# Interface mutations in a minibinder against bis(5'-nucleosyl)-tetraphosphatase

The target is the asymmetrical bis(5'-nucleosyl)-tetraphosphatase from TACK group archaea: MGRIIEKSAGAIVFYMDSVDKREYLLLHYPSGHWDFPKGNIEFGEDPLQTAYREVMEETGLSRDVLILIQGFEKTIKYYFMSHGNIVYKTVIFYLMRSLSKDVKLSWEHKGYRWLSFPEAYNLATFKTAKNLLRDAEQYIRKLIKDGLLKP

The starting design is a 68-residue minibinder: MEVTYEAATHYRKDGSPVYELNITQGNETDAYFLNTKDAVNDVLKARGLPPTSDYEEMDNVFDPKMLR

Co-folded model of the target and the binder:
Amino acid sequence: MGRIIEKSAGAIVFYMDSVDKREYLLLHYPSGHWDFPKGNIEFGEDPLQTAYREVMEETGLSRDVLILIQGFEKTIKYYFMSHGNIVYKTVIFYLMRSLSKDVKLSWEHKGYRWLSFPEAYNLATFKTAKNLLRDAEQYIRKLIKDGLLKP
Amino acid sequence: MEVTYEAATHYRKDGSPVYELNITQGNETDAYFLNTKDAVNDVLKARGLPPTSDYEEMDNVFDPKMLR
């Protein structure tokens, strides 16, 4: 089993102005991949506090425009090789609706896009991110069908 | 349990491919980013799962059936 080197949290962020139209936020990382906002959990934070902070720091979307979608929490353990050793990081992902699309991107990222589910699925670089988008879209559709989420 | 595998998810600076294996159980996913297909097969074997050849036909393009 690998050695843990960091614990992080982030969010799948979506915008919705009608029941038939959702757009997901993807960030273009310096490495060239497209993925969700996330970052390291700081001392004294729980993972949700981290997710809110990191979304704000990376995208400028503050808590006053973000709505946590209850009941969605996914954990990814990313295993990779570093200097001949297996290490891993753990990221907890929440699902958040944003009432604003006005992103003010941090200097660390190369760009961003708001994308429909099919477009976001295709653009996301890693299968982990594609699978999370599918899970989020399925969950949102269920909430809309059940009358628990409205535009 | 869901297992997804993709060769050449991206490439390292030296041009070598990265292999991605994901094993999902409930709300948790183990995501492996490995240097060779053989390394992926070692993980699969250790977990009692079929080799990469069983998964190589998976499509990374959106399919409406994904939402069922």

The binder's third strand pairs with target Thr75, Lys77 and Tyr79 through backbone hydrogen bonds. Its first two strands face target Phe126 and Lys127, and its C-terminal loop lies against target Phe117, Tyr121 and Arg134. All structures and binding outcomes here come from computation rather than experiment. Each candidate is compared with the parent, the best design up to that point.

## The strand pairing and its flanks

Swapped into the starting design, E20S and N60D do not appreciably alter predicted binding, and neither is kept. Binder Glu20 gives up hydrogen bonds to the backbone of target Lys127 and Thr128, and Asp60 lacks the contacts of Asn60 with target Lys127 and Lys130. These interactions appear dispensable.

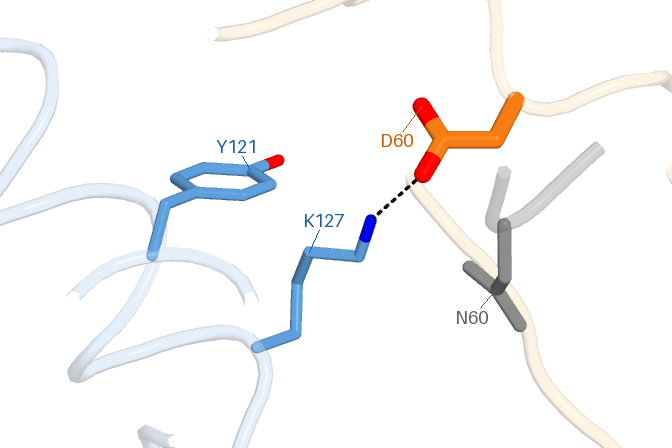
N60D near target Tyr121 and Lys127, with the old binder laid onto the new pose, the old side chain gray, the new one orange and target residues blue. Throughout, dashed lines are the polar contacts of just the one model drawn; only those that persist from model to model count as bonds in the text.

When D30F and F62K are introduced into the parent, predicted binding is weakened. Binder Phe30 adds contact with target Lys77, but Lys62 abandons target Phe117, Pro118 and Asn122, and binder Met66 also loses packing. Placing a charge at a hydrophobic loop contact may be the cost.

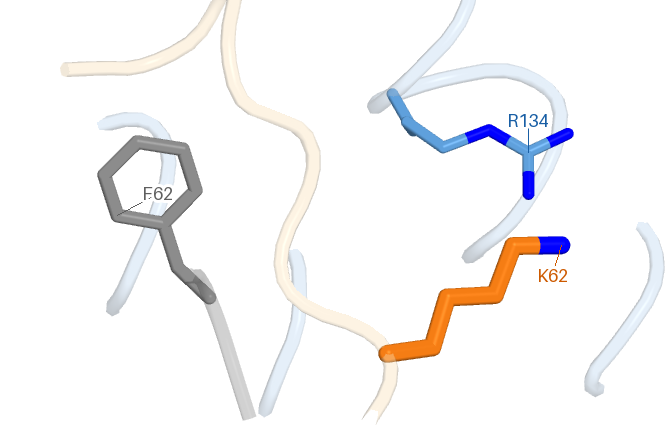
F62K with target Arg134, the old binder superimposed on the new pose.

The binder is altered by T29Y and A31I. Its modelled grip stays about as it was, so the parent stands. Binder Tyr29 hydrogen-bonds to target Asp135, and Ile31 reaches target Ile76 and Thr128. The pose shifts, however, and losses such as the salt bridge from binder Glu2 to target Arg134 may offset these gains.

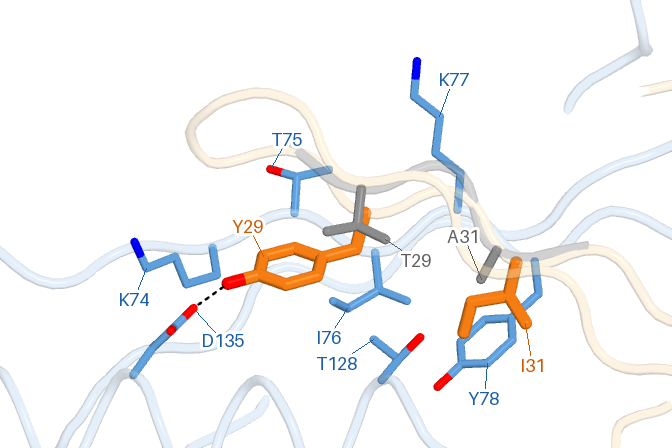
T29Y and A31I beside target Lys74 to Tyr78, Thr128 and Asp135.

Placed in the parent, F33I and L67P make little difference to predicted binding and are set aside. Binder Ile33 preserves the strand pairing and contact with target Tyr78 but misses Phe126, while binder Pro67 lets go of target Phe117 and Glu137. A branched hydrophobic residue seems tolerable at position 33.

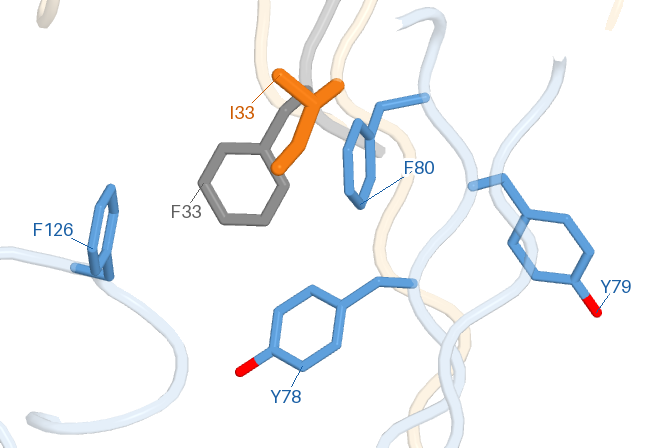
F33I among target Tyr78, Tyr79, Phe80 and Phe126.

With E28Q and R68Y introduced, computed binding is essentially unchanged, and the parent remains. Before and after, binder positions 28 and 68 only graze the target, near its Thr75 and Gln138 respectively, which probably leaves little to gain or lose in this pose.

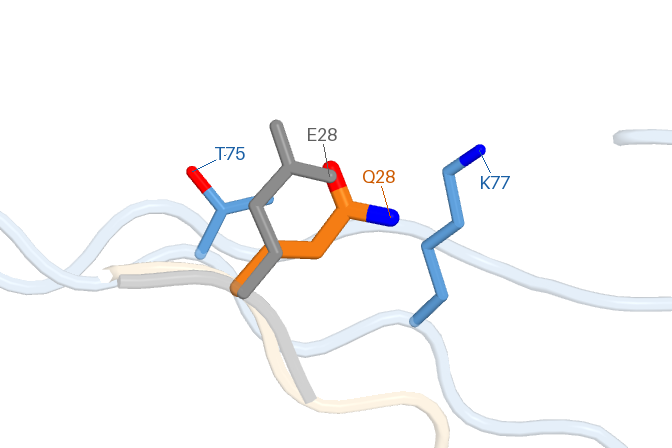
E28Q near target Thr75 and Lys77.

The binder receives E6Y and Y32V. Its predicted grip loosens. Binder Tyr6 rests against target Lys127, but Val32 scarcely reaches target Tyr79, which the Tyr32 ring had covered. Binder Thr29, Asp30 and Ala31 also lose packing, suggesting a poorer fit along the paired strand.

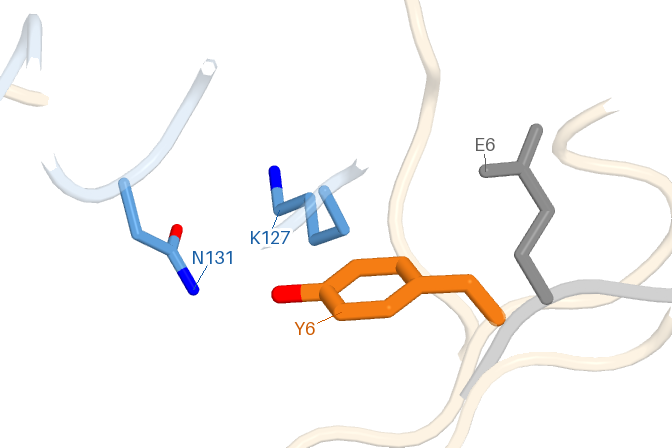
E6Y beside target Lys127 and Asn131.

Substituted into the parent, E20D and F33H impair predicted binding. The shorter binder Asp20 no longer reaches target Phe126 to Thr128, and binder His33 keeps target Phe126 but loses Tyr78. Since losing the Glu20 contacts is tolerated with serine, the polar histidine in an aromatic patch is the likelier cause, though it is not tested alone.

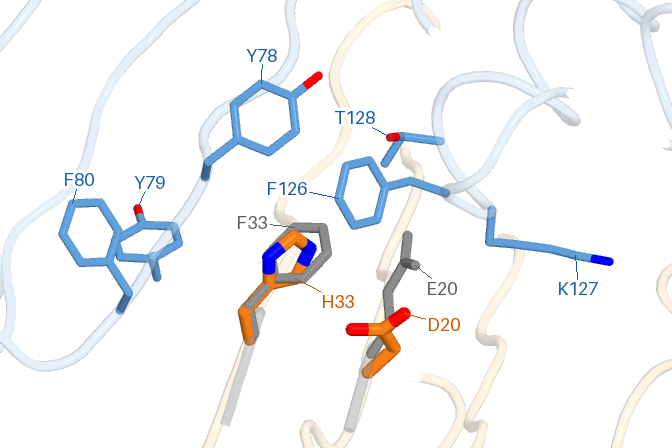
F33H and E20D with target Tyr78 to Phe80 and Phe126 to Thr128.

When E20Y and R68T enter the parent, predicted binding improves, and both are carried forward. Binder Tyr20 lies against target Lys127 and hydrogen-bonds to the Thr128 backbone. The pose shifts: binder Thr68 meets target Phe80, binder Glu6 and Glu56 form salt bridges with target Lys127, and Glu6 also bonds to target Asn131. The gain may owe more to this rearrangement than to either new side chain.

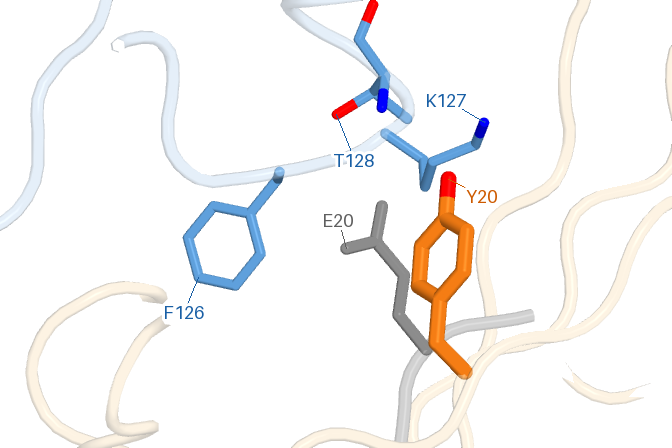
E20Y against target Phe126, Lys127 and Thr128.

## The third strand and the surroundings of target Lys127

The new parent is altered by A31N and E56D. Its modelled grip loosens sharply. Binder Asp56 keeps the salt bridge to target Lys127, and Asn31 adds hydrogen bonds to target Lys77 and Thr128, so the contacts do not explain the drop. Burying a polar amide in place of a methyl group may cost more than those bonds return.

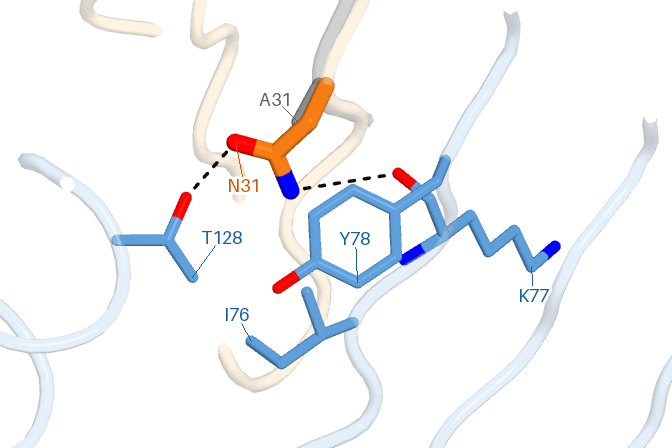
A31N among target Ile76, Lys77, Tyr78 and Thr128.

Swapped into the parent, Y32M and F33M reduce predicted binding. Binder Met32 still touches target Tyr79, but Met33 trades target Tyr78 and Phe126 for Phe80. Flexible methionines plausibly fit this aromatic surface less well than the rings they replace.

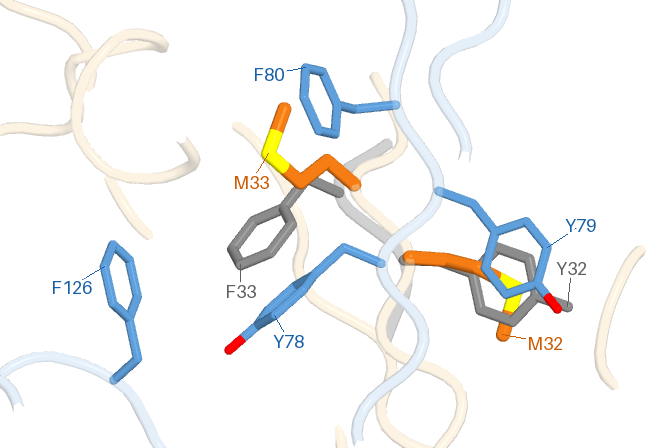
F33M and Y32M with target Tyr78, Tyr79, Phe80 and Phe126.

When E6H and E28Q are introduced, computed binding weakens. Binder His6 still touches target Lys127 but loses the salt bridge and the hydrogen bond to target Asn131. Binder Gln28 likewise loses the salt bridge that Glu28 now makes with target Lys77. Charge pairing with these lysines appears useful in this pose.

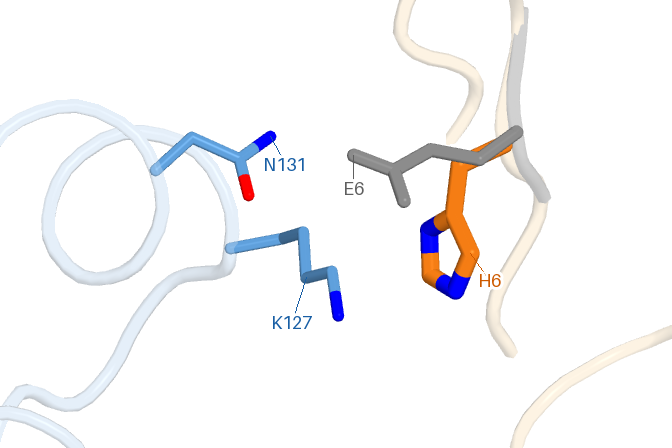
E6H next to target Lys127 and Asn131.

The binder takes on A31G and E56Y. Its predicted grip is greatly loosened. No reliable pose emerges, so contacts cannot be compared. Glycine removes the methyl group facing target Tyr78 and generally destabilizes strands, while tyrosine cannot form a salt bridge with target Lys127; either could contribute.

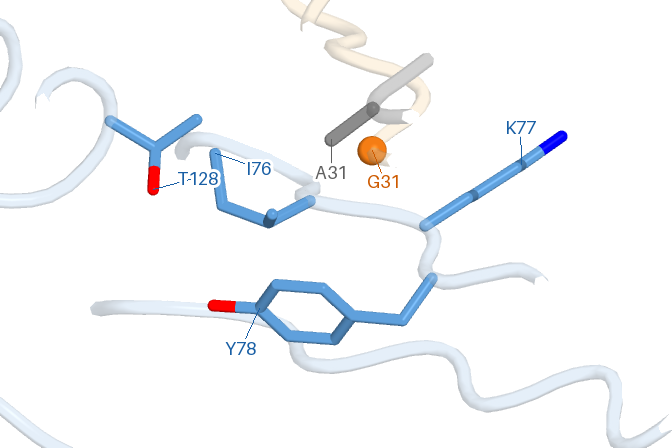
A31G with target Ile76, Lys77, Tyr78 and Thr128.

## The binder's C-terminal loop

Placed in the parent, N60L and L67Y impair predicted binding. Binder Leu60 gains target Phe126, and Tyr67 gains target Tyr78 and Lys89. However, binder Phe33 loses both aromatic partners, and binder His10 loses target Phe126. The loop may be competing with the binder's own sheet for the same surface.

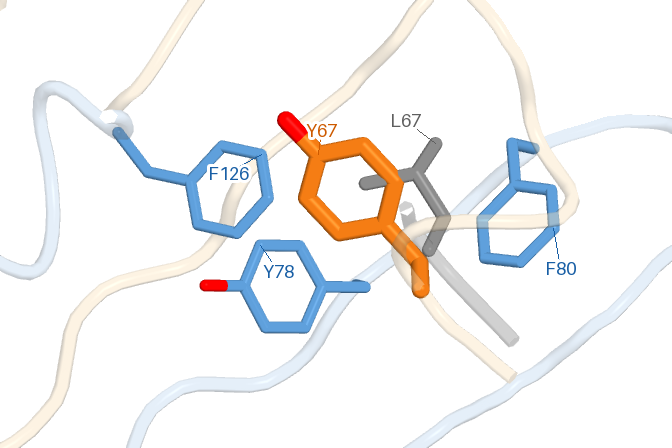
L67Y among target Tyr78, Phe80 and Phe126.

When K65E and T68R are introduced, predicted binding improves, and this candidate becomes the parent. Binder Lys65 only brushed the target, whereas Glu65 hydrogen-bonds to target Ser82. Binder Arg68 keeps target Phe80, adds Ile4, Ser82 and Val87, and forms a salt bridge with target Glu6. Arginine made little contact here in the starting design, so its value probably depends on where the loop sits.

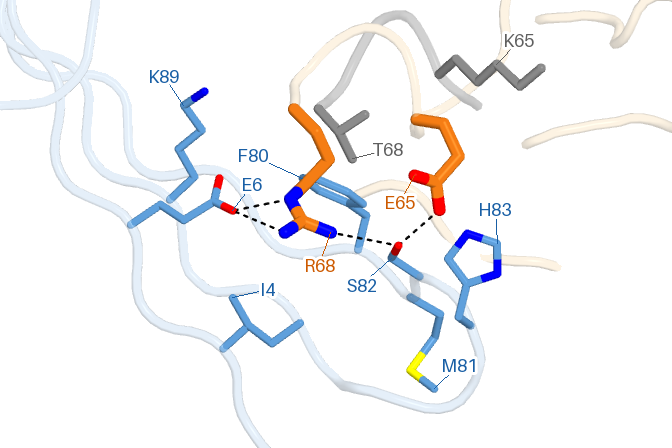
T68R and K65E with target Ile4, Glu6, Phe80 to His83 and Lys89.

The binder is altered by E28K and E65D. Its modelled grip is much the same, and neither mutation is retained. Binder Asp65 preserves the hydrogen bond to target Ser82, while Lys28 forfeits the salt bridge to target Lys77. That bridge seems expendable, which points toward E6H as the costlier partner of E28Q earlier.

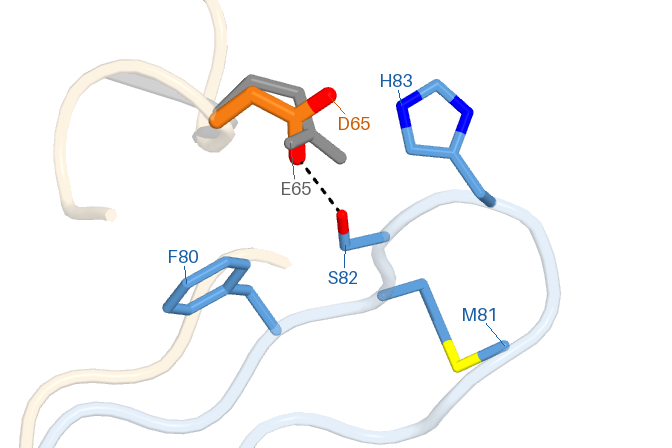
E65D beside target Phe80, Met81, Ser82 and His83.

## The sheet face at target Tyr78 and Thr128

Substituted into the parent, A8Q and Y20Q boost predicted binding, and both are carried forward. Binder Gln8 reaches target Lys127, which alanine did not, while Gln20 only skims the surface that Tyr20 occupied. Binder His10 and Phe33 regain target Phe126, perhaps because the sheet settles differently with these two residues together.

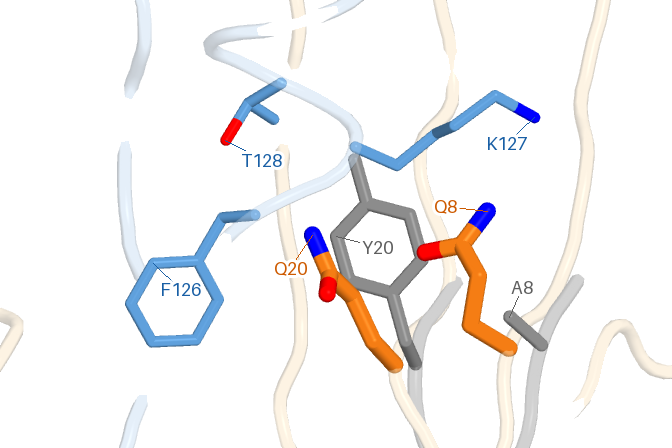
Y20Q and A8Q facing target Phe126, Lys127 and Thr128.

With A31V and R68V introduced, computed binding is weakened. Binder Val31 adds contact with target Thr128, but Val68 loses the salt bridge to target Glu6 and the packing against Phe80. Binder Pro64, Glu65 and Leu67 also shed contacts, suggesting that arginine helps secure the loop in this pose.

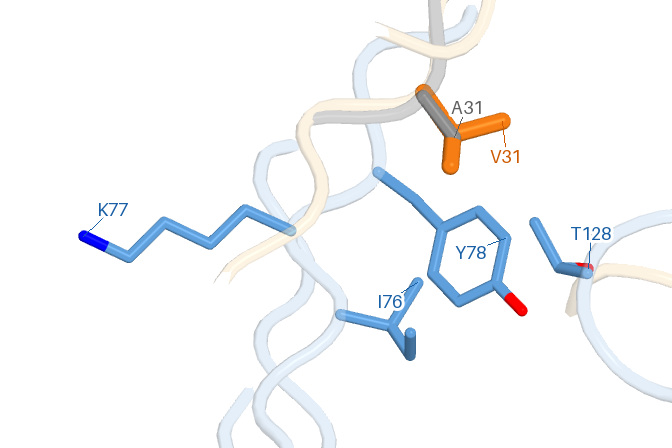
A31V among target Ile76, Lys77, Tyr78 and Thr128.

The binder receives Q20W and A31I. Its predicted grip loosens. Binder Trp20 meets target Phe126, and Ile31 adds target Ile76 and Thr128, but binder positions 31 and 33 lose their backbone hydrogen bonds to target Tyr79. Because Ile31 is tolerated alongside T29Y in the starting design, the combined bulk or the changed pose may be what separates the strands.

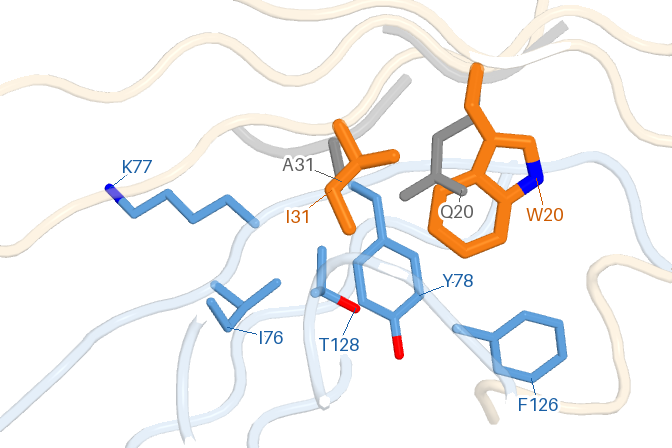
A31I and Q20W with target Ile76 to Tyr78, Phe126 and Thr128.

## The whole interface

The best design carries A8Q, E20Q and K65E relative to the start, with Arg68 restored. It has a confidently modelled interface and is predicted to bind far better than the starting design.

Its sequence is: MEVTYEAQTHYRKDGSPVYQLNITQGNETDAYFLNTKDAVNDVLKARGLPPTSDYEEMDNVFDPEMLR

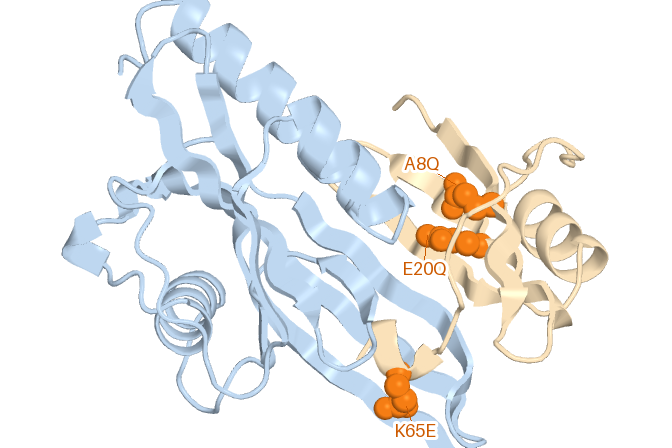
The whole complex, with the target pale blue, the binder pale orange and side chains that differ from the start as orange spheres.

Because mutations come in pairs, preferences at single positions remain inferences. The predictions favor intact backbone pairing between binder residues 27 to 33 and target Thr75 to Tyr79. On the binder, that goes with a small alanine at 31, tyrosine at 32, and phenylalanine at 33 against target Tyr78, Phe80 and Phe126. Around target Lys127, they favor binder glutamates at 6 and 56 and glutamines at 8 and 20. In the binder's loop, they favor an acidic residue at 65 for target Ser82, leucine at 67 for the aromatic patch, and arginine at 68 for target Glu6.

The predictions disfavor candidates with glycine or asparagine at binder position 31, histidine or methionine at 33, a ring at 6, or bulky residues at 20 and 31 together. Added contacts bring no predicted benefit when they displace the strand pairing or the aromatic packing of binder Phe33.